A minibinder against a DUF2190 family protein

The starting design is an 87-residue minibinder that lays its first helix across a DUF2190 family protein, with three strands alongside.

Target: MSFTNYLEQKVLDHVFGAGTYAKPTLYAALFTTATGEAGGGTEVSGGGYARQPIGAMTVSGTAPTQAVNASTFEFPVATADWGTITHAAIFDAPTGGNMLDHAPLAASKRIDNGDVFRFPAGAIKVTLE

Starting design: GSYSVSEDEPRGRRVRIATRIFESEEEMNDFILTLMILVSALNIHSEEFRYRASLEDRDLPGGRKELTIRLVRERRKGFFARLLRRQ

In silico complex, binder last:
């Protein structure tokens, strides 16, 4: 079964299934190059970088429906230069895993040794099209 | 939950509609968040199709919520041209 077929089955099971559905743990990841339609791009590595759990997300609206991070969270203090952060993504694991969402940042940000990257509440946004 | 299905064969479009009832807005919003993430992942990983979901909710007695979900799948523009180039 292809991964796309697996995901489609999960959507149908979620919508039409009878059971309680457990929310996945979502991790924010930072990228220095563009993430493509099928994923890809260059994720930050080294220098103390680690993906961060996003925590609770707040759902609102009906056309469009949006989900945003409910609380501000920070990445670890950089212990070496990370480069210019241009994109963010959501993964289902702290390492490896599958990309679940991605978007360009509103503004690129350079992170050097000693800097902290943070997402304020509301900065991560997932929208139903 | 109840549902209906329709297909638009000439355009490759498929529509699925489901209605769910939740005991609270919190339960409904948890369901919606998971659906949003799954649809986003589908759109990242599917080369052939694009997926959309539209949602409408209404209040029911006792603080319950009714959610109608309309899932739409359509073939991406240019998919067959890209497929042929891989050969």
């Amino acid at each position: 079964m292809s991964f796309t077929n697996y995901l489609e089955q999960k959507v149908l099971d979620h919508v039409f299934g009878a059971g309680t559905y457990a929310k996945p743990t979502l991790y924010a990841a930072l990228f220095t190059t563009a993430t493509g339609e099928a994923g890809g791009g260059t994720e930050v590595s080294g220098g103390g970088y680690a993906r961060q759990p996003i925590g609770a997300m707040t759902v609102s609206g009906t056309a469009p429906t949006q989900a945003v991070n409910a609380s501000t969270f920070e990445f670890p203090v950089a212990t070496a230069d990370w480069g210019t952060i241009t994109h963010a993504a959501i993964f289902d694991a702290p390492t490896g895993g599958n990309m679940l969402d991605h978007a360009p940042l509103a503004a690129s940000k350079r992170i050097d040794n000693g800097d902290v990257f943070r997402f304020p509440a509301g900065a991560i946004k997932v929208t139903l099209e | 939950g109840s549902y209906s299905v329709s297909e638009d064969e000439p355009r490759g479009r498929r529509v699925r509609i489901a209605t769910r009832i939740f005991e609270s807005e919190e339960e409904m919003n948890d369901f919606i968040l998971t659906l949003m993430i799954l649809v986003s992942a589908l759109n990242i990983h599917s080369e052939e199709f694009r997926y959309r979901a539209s949602l409408e909710d209404r209040d029911l007695p006792g603080g319950r919520k009714e959610l109608t979900i309309r899932l739409v799948r359509e073939r991406r523009k240019g998919f067959f041209a890209r497929l042929l180039r891989r050969q």

The binder's helix meets the target's L7, V11, H14 and Y21 on one side and its stretches 65–67, 99–102 and 126–128 on another. The binder's strands reach the target's E8, V15, F16 and L128. All structures and binding changes here are computed, and none has been checked by measurement. Each trial mutates the parent, the best design so far, and mutated positions always belong to the binder.

1. The mutations are R to Y at position 20, L to K at 38 and I to R at 44. R20 hydrogen-bonds to the backbone of target H14 and V15, L38 lies against target K10, V11, H14 and Y21, and I44 covers target A38 and 99–102. Predicted binding is greatly reduced, and no reliable pose emerges. Placing charges at two hydrophobic contacts is a plausible cause.

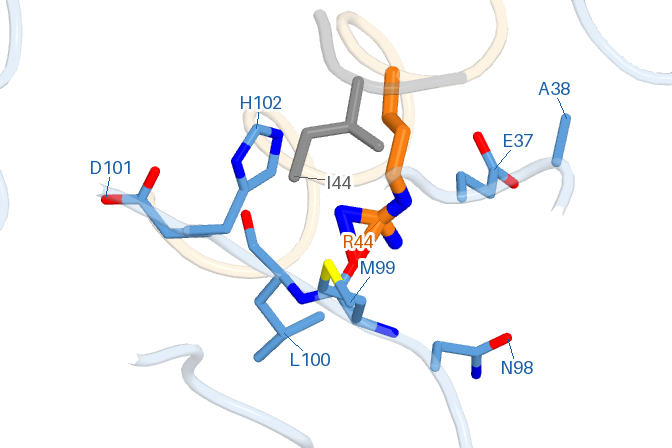
I to R at 44 near target M99 to H102, with the old side chain gray, the new one orange and target residues blue. In every panel, a dashed line is a polar contact in that particular model; the text counts only contacts that most of the models share.

2. R to Y at position 20 returns, with L to Y at 55, where leucine touches target L128. The pair is predicted to be strongly deleterious. Y20 bonds to the backbone of target V15 and F16, and Y55 to target T65, but binder F31 and L35 lose contacts with target V15 and H14. The rings may disturb the helix's seating.

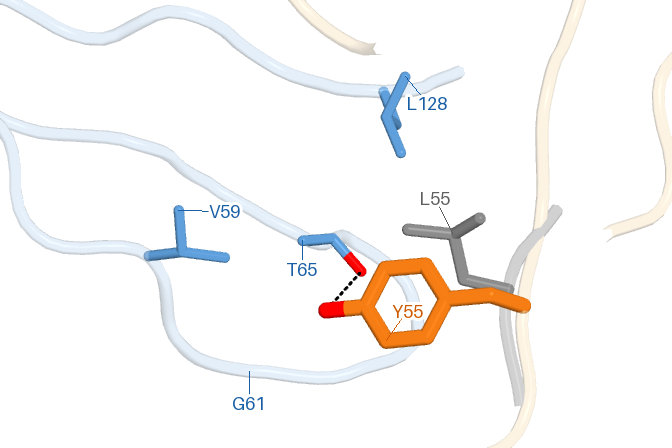
L to Y at 55, with target T65 and L128.

3. L to Y at position 55, beside target L128, now comes with R to K at 73, which forms a salt bridge with target E8. This is a poorer predicted binder. K73 keeps the bridge, and Y55 bonds to target G61 and T65. Tyrosine at 55 is common to both this loss and the last, so it may fit poorly despite its hydrogen bonds.

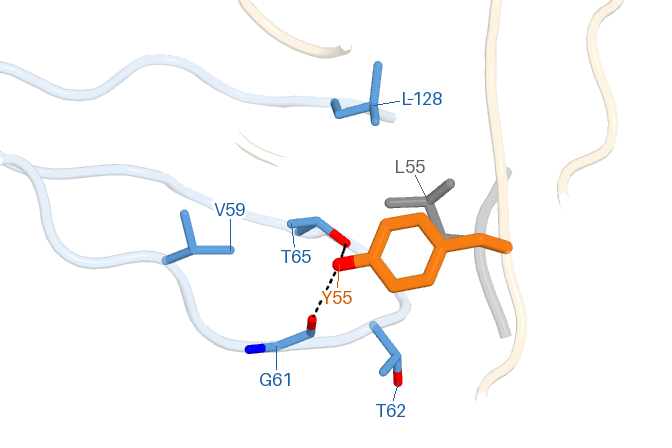
L to Y at 55, with target G61, T65 and L128.

4. I becomes V at position 44, against target A38 and 99–102, and S becomes A at 46, which grazes target T4. The change is expected to enhance affinity, and this becomes the parent. V44 touches only target M99 and H102, while binder V39 gains target V11 and L128, and binder L42 gains target T4. A smaller residue at 44 may let the helix settle, though A46 could contribute.

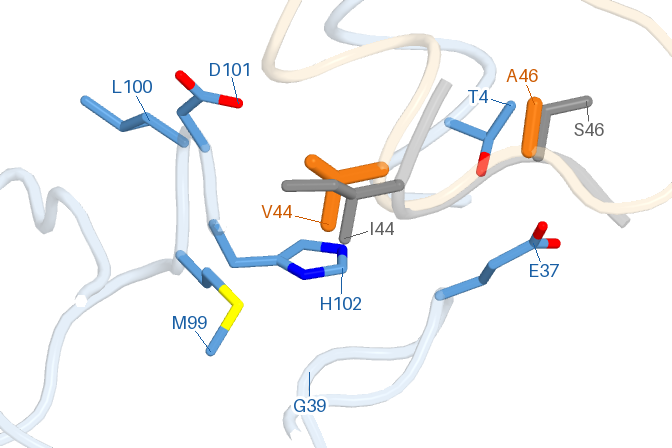
I to V at 44 and S to A at 46, with target T4, M99 and H102.

5. The mutations are R to K at position 20, D to E at 30 and V to L at 39. R20 bonds to the backbone of target H14 and V15, D30 has no stable partner, and V39 touches target V11 and L128. Predicted binding is improved, and all three are carried forward. K20 keeps the V15 bond, L39 keeps V11, and E30 brushes target K23. These contacts do not explain the gain, although glutamate and leucine generally favor a helix more than the residues they replace.

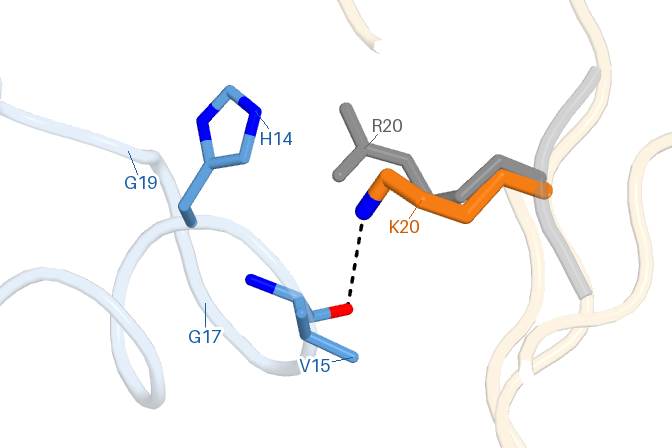
R to K at 20, with target H14, V15 and G17.

6. Y to K at position 3 alters a loop residue touching target F16 and G17, and I to L at 69 alters a contact with target V15. The pair is predicted to be neutral, so the parent stays. K3 leaves the interface and L69 retains V15, suggesting that the loop contact is dispensable.

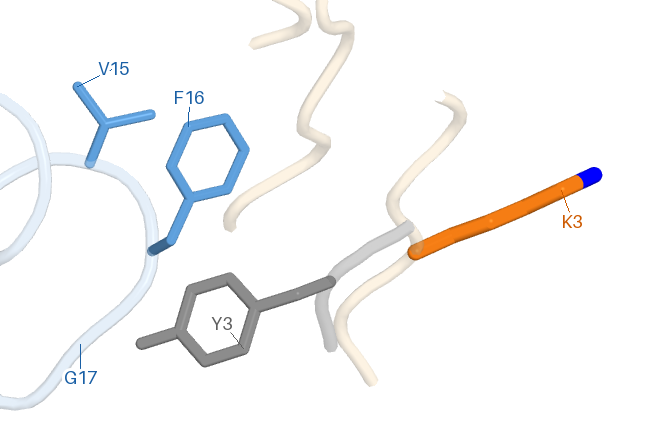
Y to K at 3, with target F16 and G17.

7. I becomes V at position 37, against target K23 and L26, and I becomes Y at 69, against target V15. The variant is a much poorer predicted binder. Both keep their partners and Y69 adds a backbone bond to V15, but binder L35 loses V15 and binder R73 loses its salt bridge. Position 69, which tolerated leucine, may lack room for a ring.

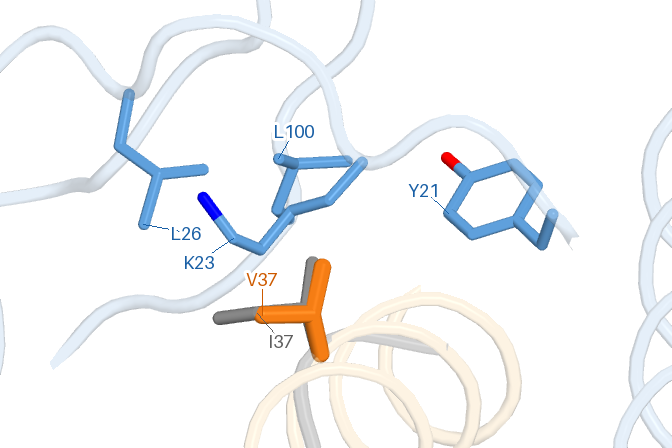
I to V at 37, with target K23 and L26.

8. The mutations are A to Y at position 18, S to F at 40 and R to N at 73. A18 touches target F16, S40 hydrogen-bonds to target D101 and the L100 backbone, and R73 pairs with target E8. They are expected to reduce affinity sharply. Y18 adds target V15, N73 disengages, and F40 lies against target D101 and 126–128. Trading serine's hydrogen bonds for bulk is a likely cost.

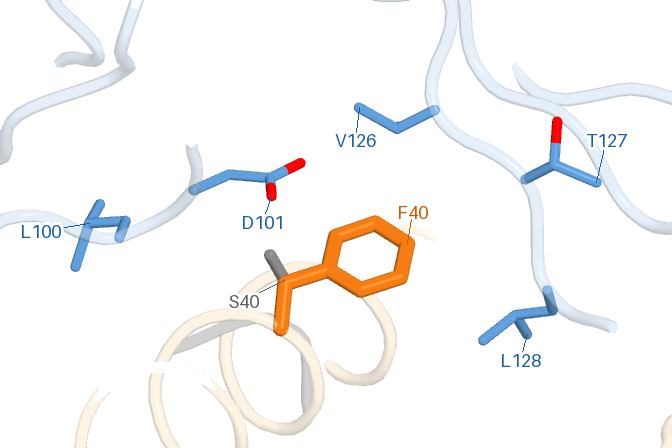
S to F at 40, with target L100, D101 and V126 to L128.

9. V to Y at position 5, which touches target F16, accompanies R to N at 73, the partner of target E8. Predicted binding is essentially unchanged, and the parent is kept. Y5 has no lasting contact and N73 only skims E8. The salt bridge thus seems optional, which points to positions 18 and 40 in trial 8.

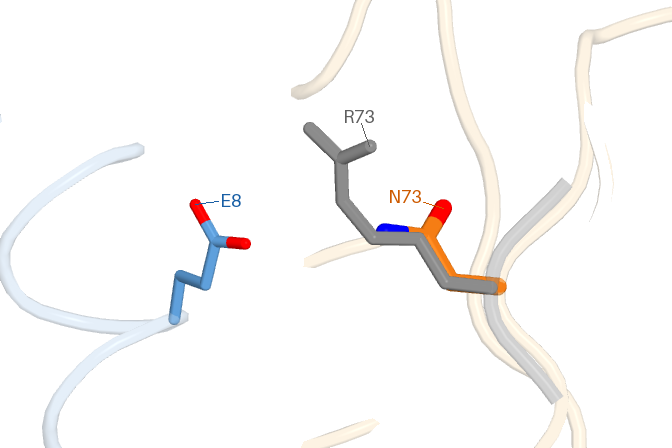
R to N at 73, with target E8.

10. L becomes K at position 33, L becomes I at 38, and R becomes A at 82. L33 rests on target K23, M57 and V59, L38 sits between target V11 and Y21, and R82 pairs with target E37. The set is predicted to be highly deleterious, with no dependable pose. Lysine beside target K23 could be repelled, but the effects cannot be separated.

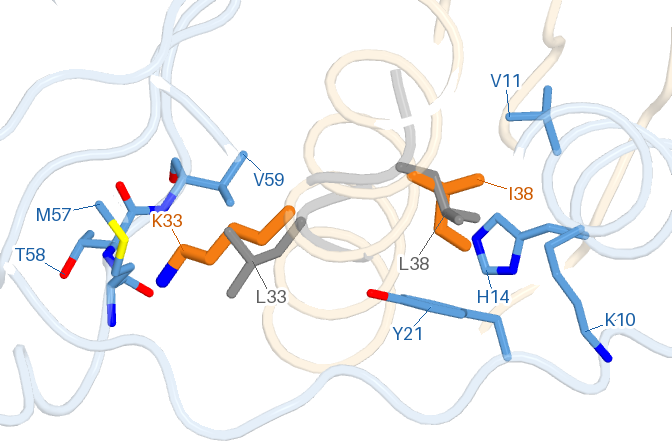
L to I at 38 and L to K at 33, overlaid on the earlier design's pose, with target V11, H14, M57 and V59.

11. L to Y at position 38, in the site lined by target K10, V11, H14 and Y21, comes with V to K at 44, beside target M99. Predicted binding is reduced. Y38 shifts to target L7, K10 and P24, apparently too large for leucine's place. K44 forms a salt bridge with target D101, yet the pair still falls short.

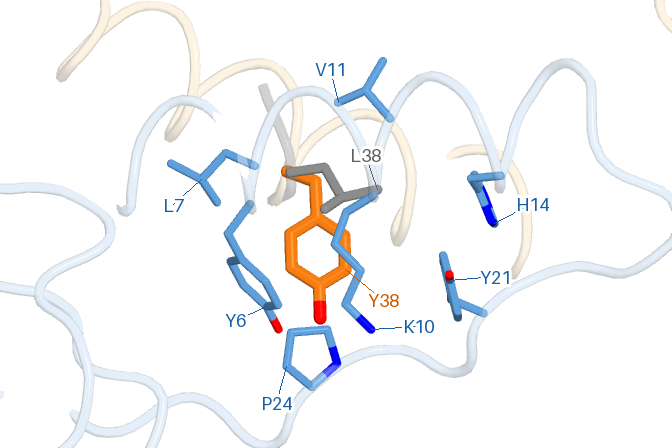
L to Y at 38, with target L7, K10, V11 and P24.

12. The mutations are M to I at position 36, L to E at 38 and H to N at 45. M36 spans target 65–67 and 126–128, L38 fills its site by target V11, and H45 touches target F3 and bonds to target T4 and M99. A large reduction in affinity is expected. I36 and N45 preserve most contacts, whereas E38 retains only target H14, now hydrogen-bonded. A carboxylate probably cannot replace leucine's hydrophobic packing.

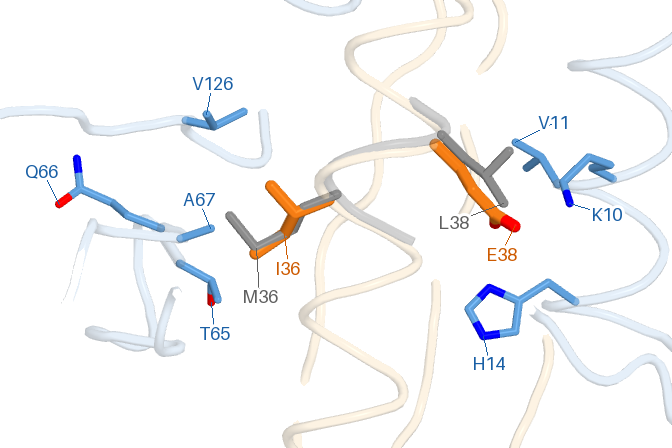
M to I at 36 and L to E at 38, with target H14, T65 to A67 and V126.

13. R becomes I at position 16, I becomes F at 32, and L becomes P at 38. The original residues touch target F16, V59 and the V11 site, respectively. The result is a far poorer predicted binder whose placement is uncertain. Proline, lacking a backbone NH, probably disrupts the main binding helix.

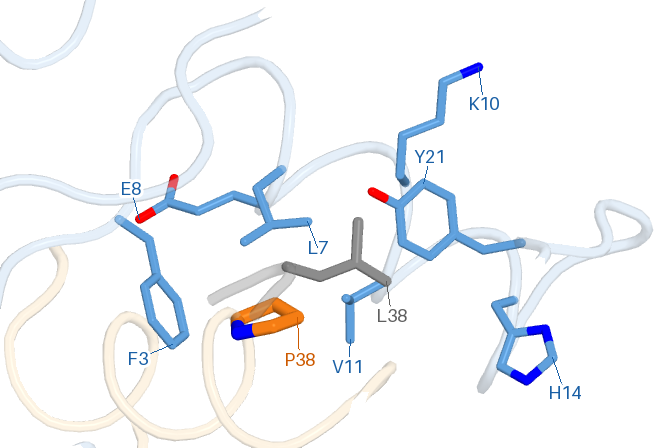
L to P at 38, with target K10, V11, H14 and Y21.

14. F to M at position 31, L to I at 38 and V to I at 44 change residues touching target H14, the V11 site and M99, respectively. Predicted binding is sharply reduced. M31 keeps H14 and adds target V15, I38 loses target K10, and I44 again covers target 99–102. The contacts offer no clear explanation, though isoleucine's branching near the backbone may suit 38 poorly.

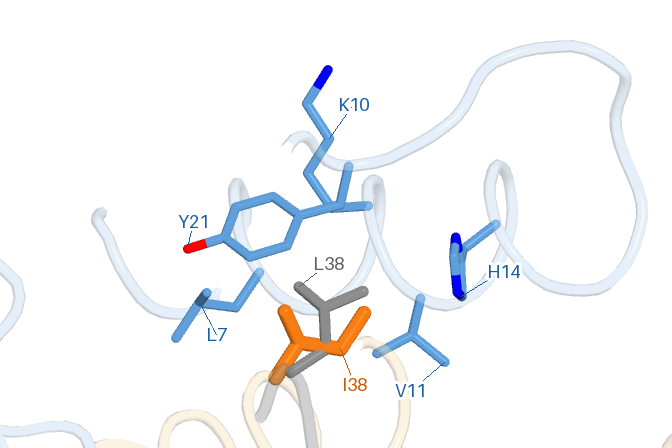
L to I at 38, with target K10, V11, H14 and Y21.

15. L becomes W at position 35, against target H14 and V15, and S becomes Q at 40, which bonds to target L100 and D101. The pair is expected to reduce affinity greatly. W35 adds a bond to the target V11 backbone, while Q40 keeps D101 but loses L100. Binder V44 also loses target M99, so the larger side chains may be displacing the helix.

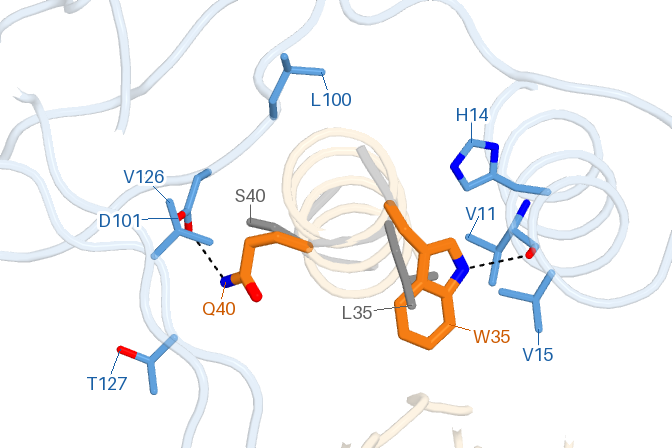
L to W at 35 and S to Q at 40, with target V11, H14, L100 and D101.

16. The mutations are S to P at position 40, H to D at 45 and A to R at 53. S40 bonds to target L100 and D101, H45 to target T4 and M99, and A53 touches target L128. They are predicted to be severely deleterious, and the complex cannot be modelled with confidence. A helical proline and new charges beside hydrophobic residues are all plausible causes.

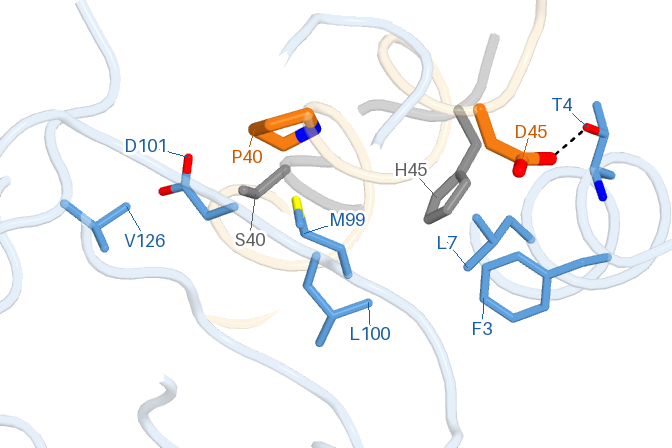
H to D at 45 and S to P at 40, with target F3, T4 and M99 to D101.

17. K to Q at position 20, which bonds to the target V15 backbone, is paired with Y to K at 51, which lies on and bonds to target E8. Predicted binding is much reduced, with no trustworthy pose. Although lysine could in principle pair with E8, losing the ring at 51 or the charge at 20 may matter more.

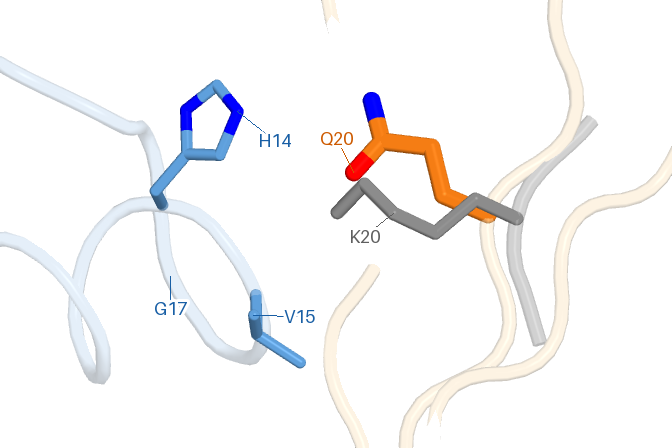
K to Q at 20, overlaid on the earlier design's pose, with target H14, V15 and G17.

18. M becomes E at position 36, L becomes Y at 38, and L becomes H at 42. M36 spans target 65–67 and 126–128, L38 occupies the V11 site, and L42 touches target T4, L7 and E8. This is a far poorer predicted binder. H42 keeps its partners, but E36 retains only T65 and L128, and Y38 again turns toward target P24. Binder S40 loses its L100 bond, suggesting a poorly seated helix.

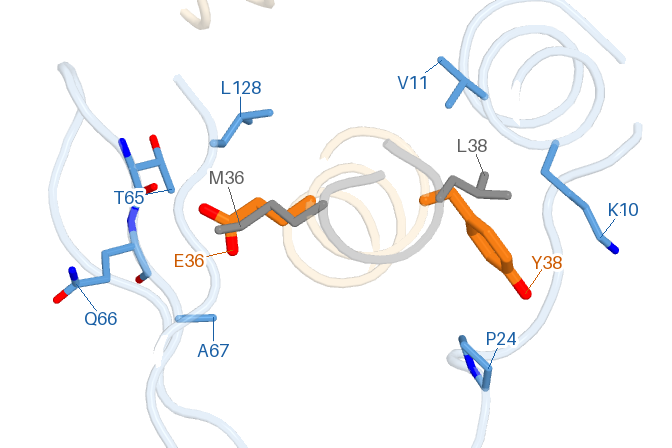
M to E at 36 and L to Y at 38, with target K10, P24, T65 and L128.

The best design comes from trial 5 and carries K20, E30, L39, V44 and A46. It is a far better predicted binder than the start, with a confidently modelled interface.

Final design: GSYSVSEDEPRGRRVRIATKIFESEEEMNEFILTLMILLSALNVHAEEFRYRASLEDRDLPGGRKELTIRLVRERRKGFFARLLRRQ

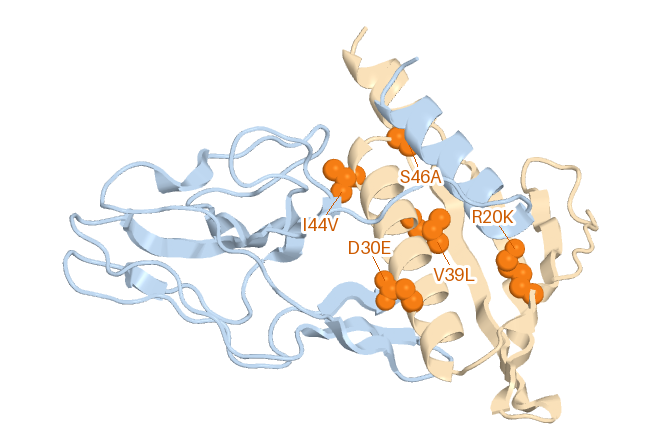
The final complex, with the target pale blue, the binder pale orange and side chains that differ from the start as orange spheres.

The predictions favor a closely fitted, largely hydrophobic helix, although no mutation was tested alone. On the binder, they favor leucine at 38 against target V11, H14 and Y21, methionine at 36 between target 65–67 and 126–128, and serine at 40 bonding to target L100 and D101. Every variant that changes one of these has reduced predicted binding. Compact valine at 44, leucine at 39 and a basic residue at 20 belong to the preferred combination, with aliphatic residues at 55 and 69. The binder's loop contacts at 3 and 5 and its salt bridge at 73 appear dispensable. The predictions disfavor proline in the helix, charges at its hydrophobic contacts, and larger rings in snug sites, even when they add hydrogen bonds.